User: The target is the DUF4274 domain-containing protein from Luteibacter.

Target sequence: MHPDLTPDMPRSELHERLHDHNWDDGVALPQAVLDHANCDLPLALDAFWLADAYEALLGGIETTPFNAERLAFGRELAQRILAGHYPRTMTGFHPPLSRVQRYTFAKLGLPSIFLDDIPRAE

Starting minibinder: SEENDTPSDKRQRKNIVKWRKSVAEFQALKAAGKLTSPILWLIRMQHREVQRQLARFTNPEIRKGLKELIAAQEEILKGQ

Folding the sequences together gives this model.
């Protein structure tokens, strides 16, 4: 377990830690969030967009020493999401995309699970 | 003041210290004519990330640090 996380950490704290993370420090903390028992599909989708993980699925970016770790992280994350690893909850998720961006990604073949809203439960 | 920091404020102060060091390194590279395409990609990614963080904080000391980083990054990117 990453030293900054606890086994019983609530999803809301995992969310805060993920969004506070400086990605220049690598992927260890995001990976620990994604391995955590309380991580759900909305939080995994959050990480997907924070890490630009669509690049690992769609290509169009050259692998360099600066981005290789992040690309490998994104590839595994995308595979987990597509395989149904994370529970679909109603905590809510709105992809950080304009309508035009959503359309463009759909035309490029990005699966709809990455593009669709997850409604928040009342 | 630092004694009223939230946990997110404390983490962000550490991020700002690291980003200031990174910006200083990019400034030196620009002065040396060594802003290669991979280095410019890093600067642009950091610039986007600092802007995302600015939107998340209300603490005026944190916001000032992030705004100064954005301005320095934009100055490096001029003419690129």
């Amino acid at each position: 377990m990453h030293p900054d996380l606890t086994p019983d950490m609530p999803r809301s704290e995992l969310h805060e830690r993920l969004h506070d993370h400086n990605w220049d420090d690598g992927v260890a903390l995001p990976q620990a969030v994604l391995d955590h028992a309380n991580c759900d599909l909305p939080l995994a989708l959050d990480a997907f967009w924070l890490a630009d993980a669509y690049e690992a699925l769609l290509g169009g970016i050259e692998t360099t020493p600066f981005n290789a770790e992040r690309l490998a992280f994104g590839r595994e994350l995308a595979q987990r999401i597509l395989a149904g690893h994370y529970p679909r909850t109603m905590t809510g998720f709105h992809p950080p995309l304009s309508r035009v961006q959503r359309y463009t990604f759909a035309k490029l073949g990005l699966p709809s699970i990455f593009l669709d809203d997850i409604p928040r439960a009342e | 003041s630092e004694e009223n920091d939230t946990p997110s404020d404390k983490r962000q102060r550490k991020n700002i210290v690291k980003w200031r060091k990174s910006v200083a390194e990019f400034q030196a590279l620009k002065a040396a004519g060594k802003l290669t395409s991979p280095i410019l990609w890093l600067i642009r990614m950091q610039h986007r990330e600092v802007q995302r963080q600015l939107a998340r904080f209300t603490n005026p000391e944190i916001r000032k640090g992030l705004k100064e980083l954005i301005a320095a990054q934009e100055e490096i990117l001029k003419g690129q």

Model: All structures and binding effects discussed here are computed estimates, with no experimental test behind them.

User: The first step changes the binder's asparagine 15 to histidine and glutamate 49 to asparagine. What happens?

Model: The modelled interface improves, and this design becomes the reference. On the binder's first helix, His15 does what Asn15 did, hydrogen bonding to the backbone of target Asp20 and resting against Asn22. On the second helix, Glu49 grazed target His21 and Trp23, while Asn49 grazes Trp23 and Leu50. Nearby, binder Arg52 gains a salt bridge to target Asp52 and hydrogen bonds to the backbone of Trp49 and Leu50. Removing a negative charge may suit this acidic surface, but neither substitution can be credited alone.

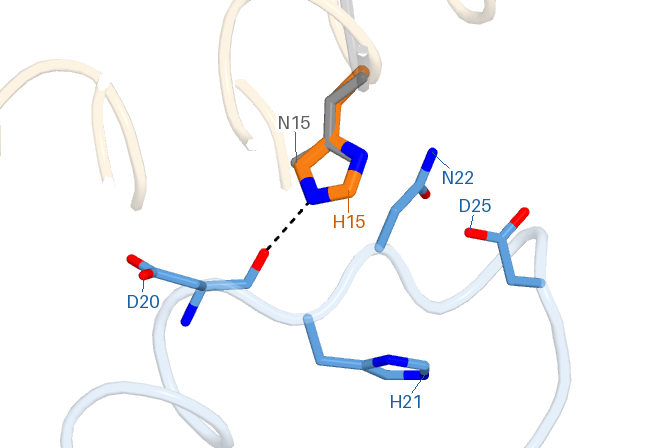
Asparagine 15 to histidine, with the old side chain in gray, the new one in orange, and target Asp20, His21, Asn22 and Asp25 in blue. Each close-up shows one of several predicted models, with close polar atoms joined by dashes; a bond that most other predictions lack is treated as absent in the text.

User: What about tryptophan 19 to tyrosine with isoleucine 39 to methionine?

Model: The pair is disfavored by the calculation. Binder Trp19, on the first helix, lies against target Asn22 and hydrogen bonds to both it and Asp24. Tyrosine keeps the Asn22 contacts but loses the bond to Asp24. On the second helix, Ile39 leaned on target Phe66, whereas methionine finds no lasting contact. Either loss could be responsible.

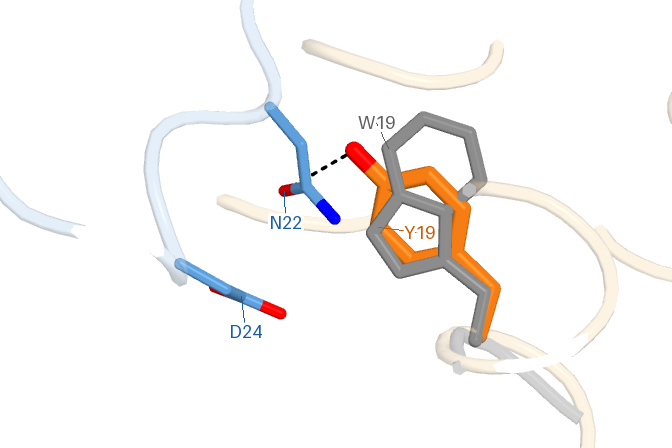
Tryptophan 19 to tyrosine, beside target Asn22 and Asp24.

User: And glutamine 53 to leucine?

Model: Predicted binding is much weaker. Gln53, on the binder's second helix, hydrogen bonds to the backbone of target His19. Leucine has no polar group to offer and instead sits against the charged Asp20, probably a poor match. Binder Arg52 picks up a bond to the His19 backbone, but the first helix loses the links from Ser8 and Arg11 to target Glu16 and the hydrogen bond from Trp19 to Asn22.

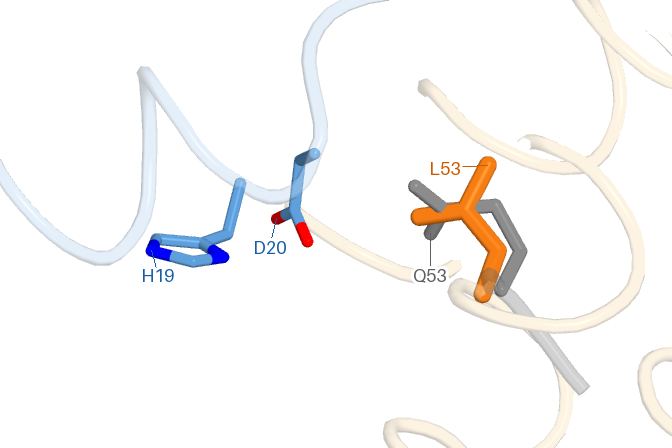
Glutamine 53 to leucine, with target His19 and Asp20.

User: How does arginine 48 to histidine fare?

Model: It gives a predicted loss. Arg48 extends from the binder's second helix to form a salt bridge with target Asp52. Histidine, shorter and mostly uncharged, only brushes that aspartate, so length and charge both plausibly matter. Binder Pro38 also loses contact with target Thr64.

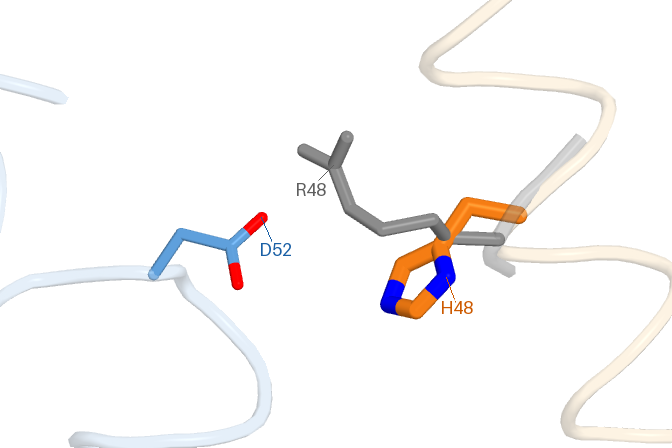
Arginine 48 to histidine, next to target Asp52.

User: Suppose we change tryptophan 19 to glutamine.

Model: The modelled interface deteriorates sharply. Glutamine preserves the hydrogen bond to target Asp24 but gives up both the bond and the packing with Asn22. Tyrosine had kept the Asn22 side and lost the other. Tryptophan seems to suit this spot because it combines a broad ring with a hydrogen bond donor and engages both residues.

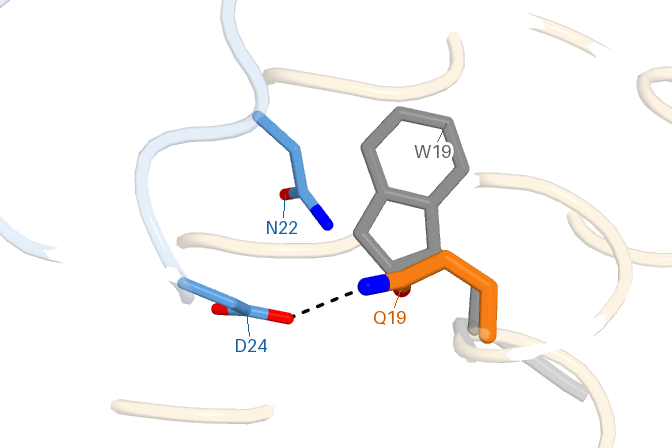
Tryptophan 19 to glutamine, with target Asn22 and Asp24.

User: What does arginine 56 to lysine do?

Model: It is far inferior by the score. Arg56, on the binder's second helix, hydrogen bonds to the backbone of target His19, forms a salt bridge with Asp20 and packs against both. Lysine retains everything except the packing on Asp20. Arginine's flat, wide guanidinium group may fit better, though so small a change in contacts does not fully explain so large a drop.

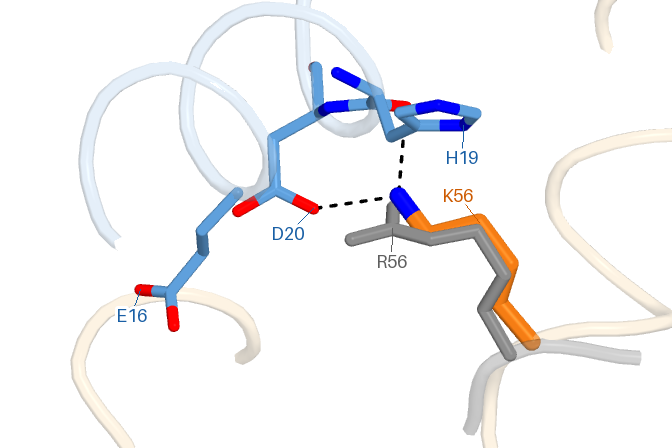
Arginine 56 to lysine, near target Glu16, His19 and Asp20.

User: Now take proline 38 to methionine together with leucine 42 to asparagine.

Model: Predicted binding is weaker. Both positions are on the binder's second helix, facing a target loop. Pro38 touches Thr64 and Phe66 there, but methionine touches only Phe66. Leu42 also meets Phe66, while the polar asparagine has no stable partner. Elsewhere, binder Trp19 loses its bond to target Asn22, Gln46 its packing on Asp24, and Arg52 its bond to the Trp49 backbone.

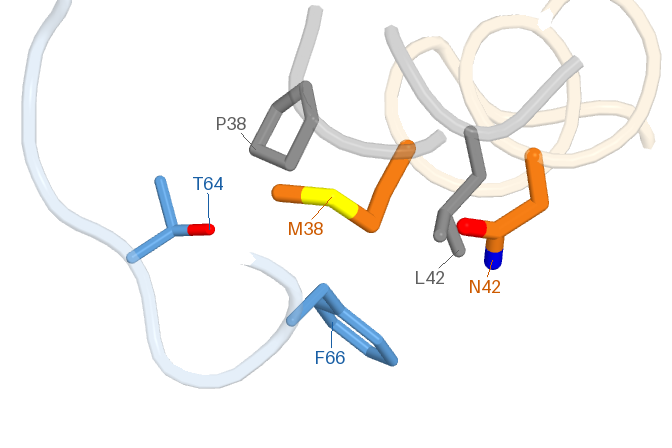
Proline 38 to methionine and leucine 42 to asparagine, with target Thr64 and Phe66.

User: And leucine 42 to glycine alone?

Model: The prediction is essentially unchanged, and the reference keeps Leu42. Glycine loses the contact with target Phe66, and binder Gln46 stops packing on Asp24, while binder Met45 settles against target Arg70. The leucine's contact therefore looks dispensable. That hints that the previous loss came from replacing Pro38 or from introducing asparagine in particular, but it cannot separate the two.

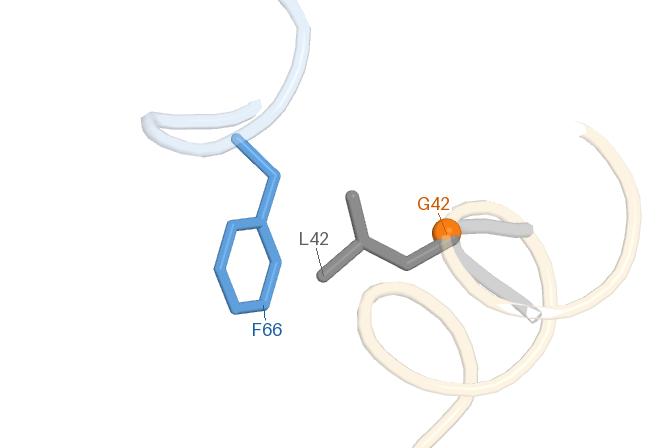
Leucine 42 to glycine, beside target Phe66.

User: What comes of glutamine 12 to valine plus arginine 56 to alanine?

Model: A large predicted loss, and the binder can no longer be placed reliably on the target. Gln12, on the first helix, had no persistent target contact, whereas alanine removes the side chain with which Arg56 held target His19 and Asp20. Since even lysine was costly there, position 56 is the likelier cause, although an effect of valine is not excluded.

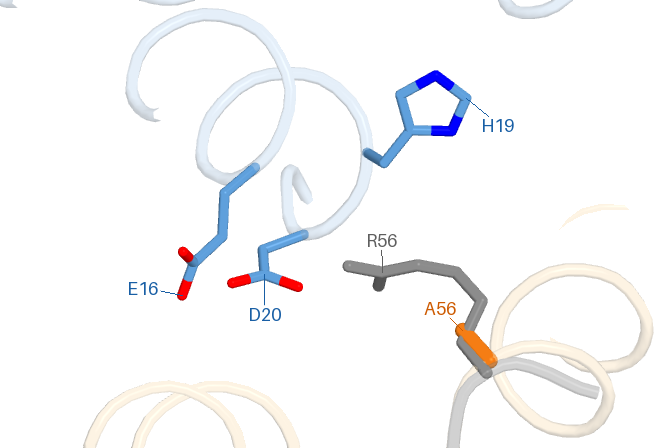
Arginine 56 to alanine, with the variant laid onto the earlier design's pose near target Glu16, His19 and Asp20.

User: How about asparagine 49 to tyrosine?

Model: The calculation disfavors it. Binder Asn49 only skims target Trp23 and Leu50. Tyrosine makes hydrogen bonds to the backbone of His19 and His21 and packs against His21, Asn22 and Trp23, while binder Arg52 loses its packing on Leu50. The ring may crowd its neighbors, but the contacts alone do not account for the result. A design can touch the target more and still fare worse.

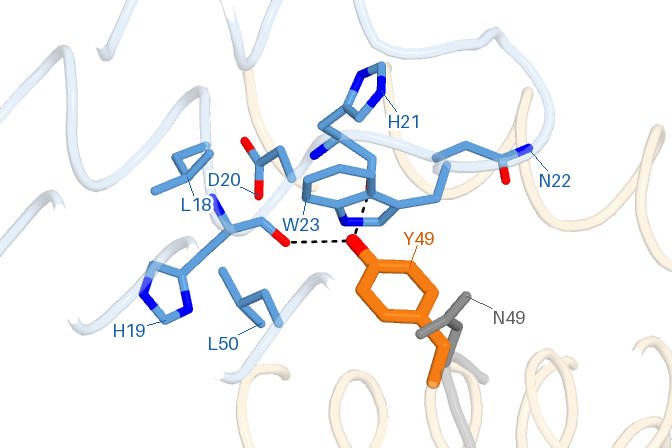
Asparagine 49 to tyrosine, among target residues Leu18 through Trp23 and Leu50.

User: What if glutamine 53 to leucine and arginine 56 to lysine are combined?

Model: The modelled interface deteriorates greatly, as it did with each separately. Lys56 keeps the salt bridge to target Asp20 and the packing on His19, and Leu53 hardly reaches either residue. Neither position now bonds to the His19 backbone. Binder Arg52 does so instead, but lets go of the backbone of target Trp49 and Leu50, and Ser8 loses its bond to Glu16.

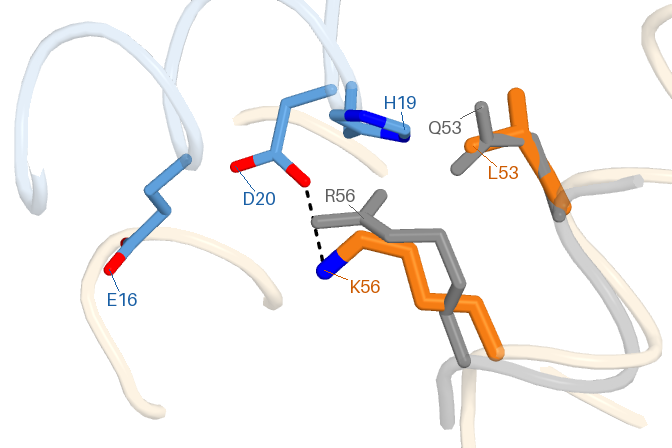
Glutamine 53 to leucine and arginine 56 to lysine, with target Glu16, His19 and Asp20.

User: And asparagine 49 to leucine?

Model: That is inferior by the score. Leucine turns the light touch on target Trp23 into real packing, with no apparent contact lost elsewhere to explain the decline. Taken with the tyrosine result, it suggests that this binder position prefers a small polar side chain to a bulkier, more hydrophobic one.

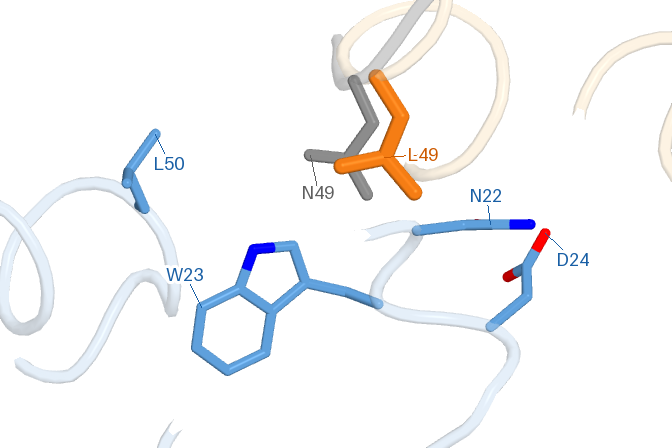
Asparagine 49 to leucine, near target Asn22, Trp23, Asp24 and Leu50.

User: What happens with arginine 11 to methionine and asparagine 49 to tyrosine?

Model: Predicted binding is far weaker, and no dependable arrangement of the complex emerges. Arg11, on the binder's first helix, forms salt bridges with target Glu16 and Asp20 and lies against Arg17 despite their like charges. Neutral methionine cannot make those bridges. Tyr49 alone was less damaging, which points to the missing arginine as the added cost.

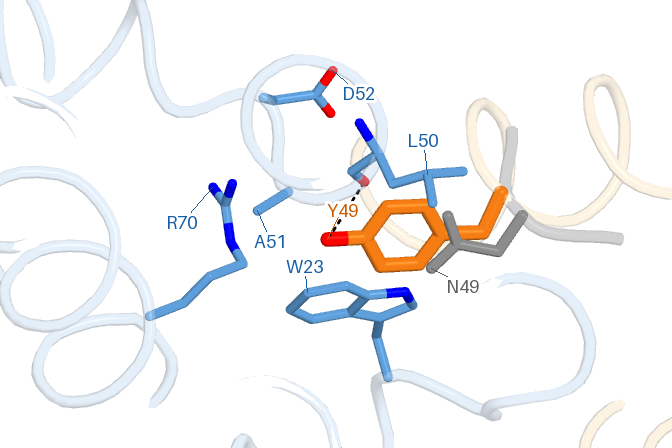
Asparagine 49 to tyrosine, with target Trp23, Leu50, Ala51, Asp52 and Arg70.

User: How does lysine 18 to aspartate turn out?

Model: The calculation is about neutral on it, so Lys18 stays. This first-helix lysine forms a salt bridge with target Asp25, and aspartate puts a like charge there instead. That even a charge reversal is tolerated suggests the pair contributes little, perhaps because water screens it.

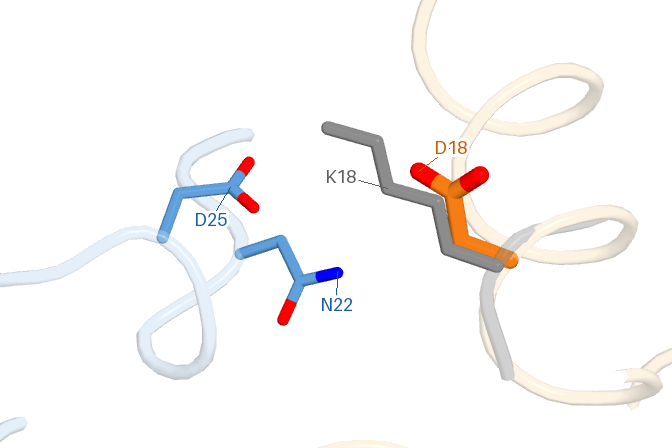
Lysine 18 to aspartate, beside target Asn22 and Asp25.

User: And arginine 11 to serine?

Model: The predicted loss is large, and the binder's position becomes uncertain. Serine is presumably too short, as well as uncharged, to replace the bridges to target Glu16 and Asp20. As a lone substitution, it shows how heavily the model depends on Arg11, in contrast to Lys18.

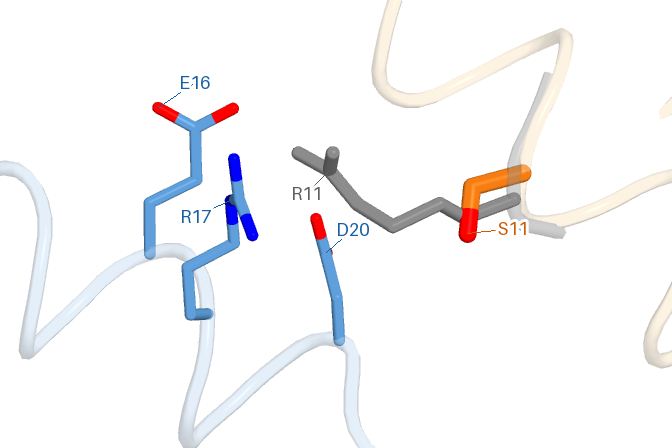
Arginine 11 to serine, with the variant laid onto the earlier design's pose beside target Glu16, Arg17 and Asp20.

User: What about asparagine 49 to leucine with arginine 56 to histidine?

Model: The combination is strongly disfavored by the calculation, which finds no trustworthy binding geometry. Leu49 alone cost less and still packed on target Trp23. The further damage probably comes from histidine, which lacks the reach and steady charge that Arg56 brings to target His19 and Asp20.

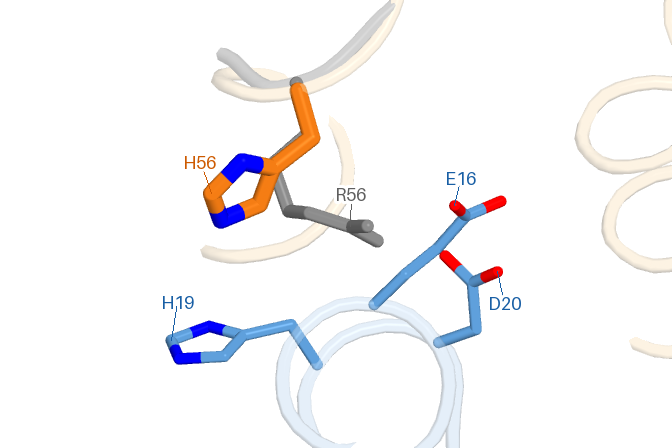
Arginine 56 to histidine, with the variant laid onto the earlier design's pose near target Glu16, His19 and Asp20.

User: What does arginine 11 to histidine give?

Model: Much weaker predicted binding, again without a well-defined complex. Histidine can donate hydrogen bonds, but it is unlikely to span target Glu16 and Asp20 as arginine does. Methionine, serine and histidine all lack a dependable positive charge, which appears to be what this acidic pair requires.

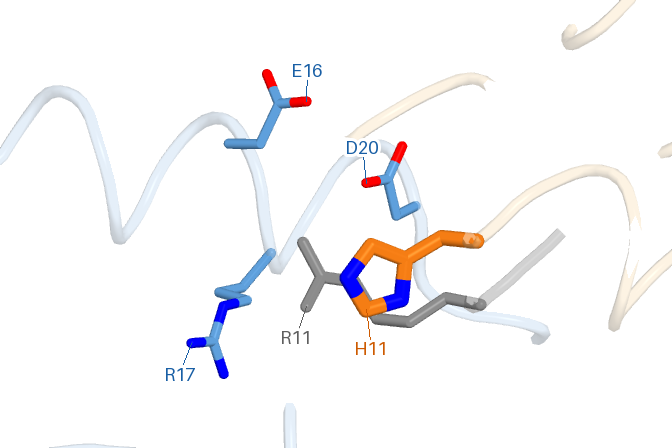
Arginine 11 to histidine, with target Glu16, Arg17 and Asp20.

User: And methionine 45 to serine?

Model: It yields a predicted gain and becomes the reference. Met45, on the binder's second helix, made only glancing contact with target Asp24 and Arg70. Serine hydrogen bonds to Arg70, and binder Arg48 now packs against its salt-bridge partner, target Asp52. A small hydroxyl plausibly suits these charged surroundings better than a long nonpolar chain. The gain comes even though binder Ser8 loses its bond to target Glu16 and Gln46 its packing on Asp24.

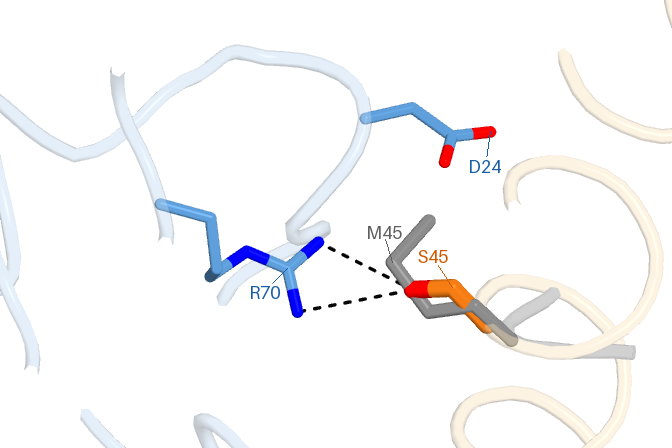
Methionine 45 to serine, with target Asp24 and Arg70.

User: Which design is best overall?

Model: The one carrying asparagine 15 to histidine, methionine 45 to serine and glutamate 49 to asparagine. It is far superior to the start by the score, and its interface is modelled with confidence.

Final sequence: SEENDTPSDKRQRKHIVKWRKSVAEFQALKAAGKLTSPILWLIRSQHRNVQRQLARFTNPEIRKGLKELIAAQEEILKGQ

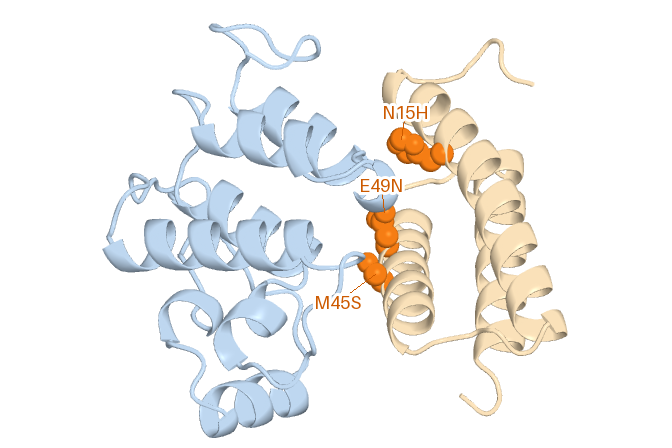
The whole final complex, with the target in pale blue, the binder in pale orange and the side chains that differ from the start as orange spheres.

User: So what does this target want from a binder?

Model: The predictions favor arginines at binder positions 11 and 56, facing target Glu16, His19 and Asp20, with glutamine at 53 bonding to the His19 backbone. They also favor tryptophan at 19 to engage Asn22 and Asp24, and arginine at 48 to pair with Asp52. Binder Arg52 joins in at target Trp49, Leu50 and Asp52, though it was never varied.

Small polar residues are preferred at binder positions 45 and 49, with serine bonding to target Arg70 and asparagine sitting lightly near Trp23. His15 is compatible but has no separately established benefit, while Lys18 and Leu42 appear replaceable.

The calculations argue against replacing the arginines at 11, 48 and 56, even with lysine at 56, against a smaller side chain at 19, and against bulky or hydrophobic residues at 49 and 53, even when they add contacts.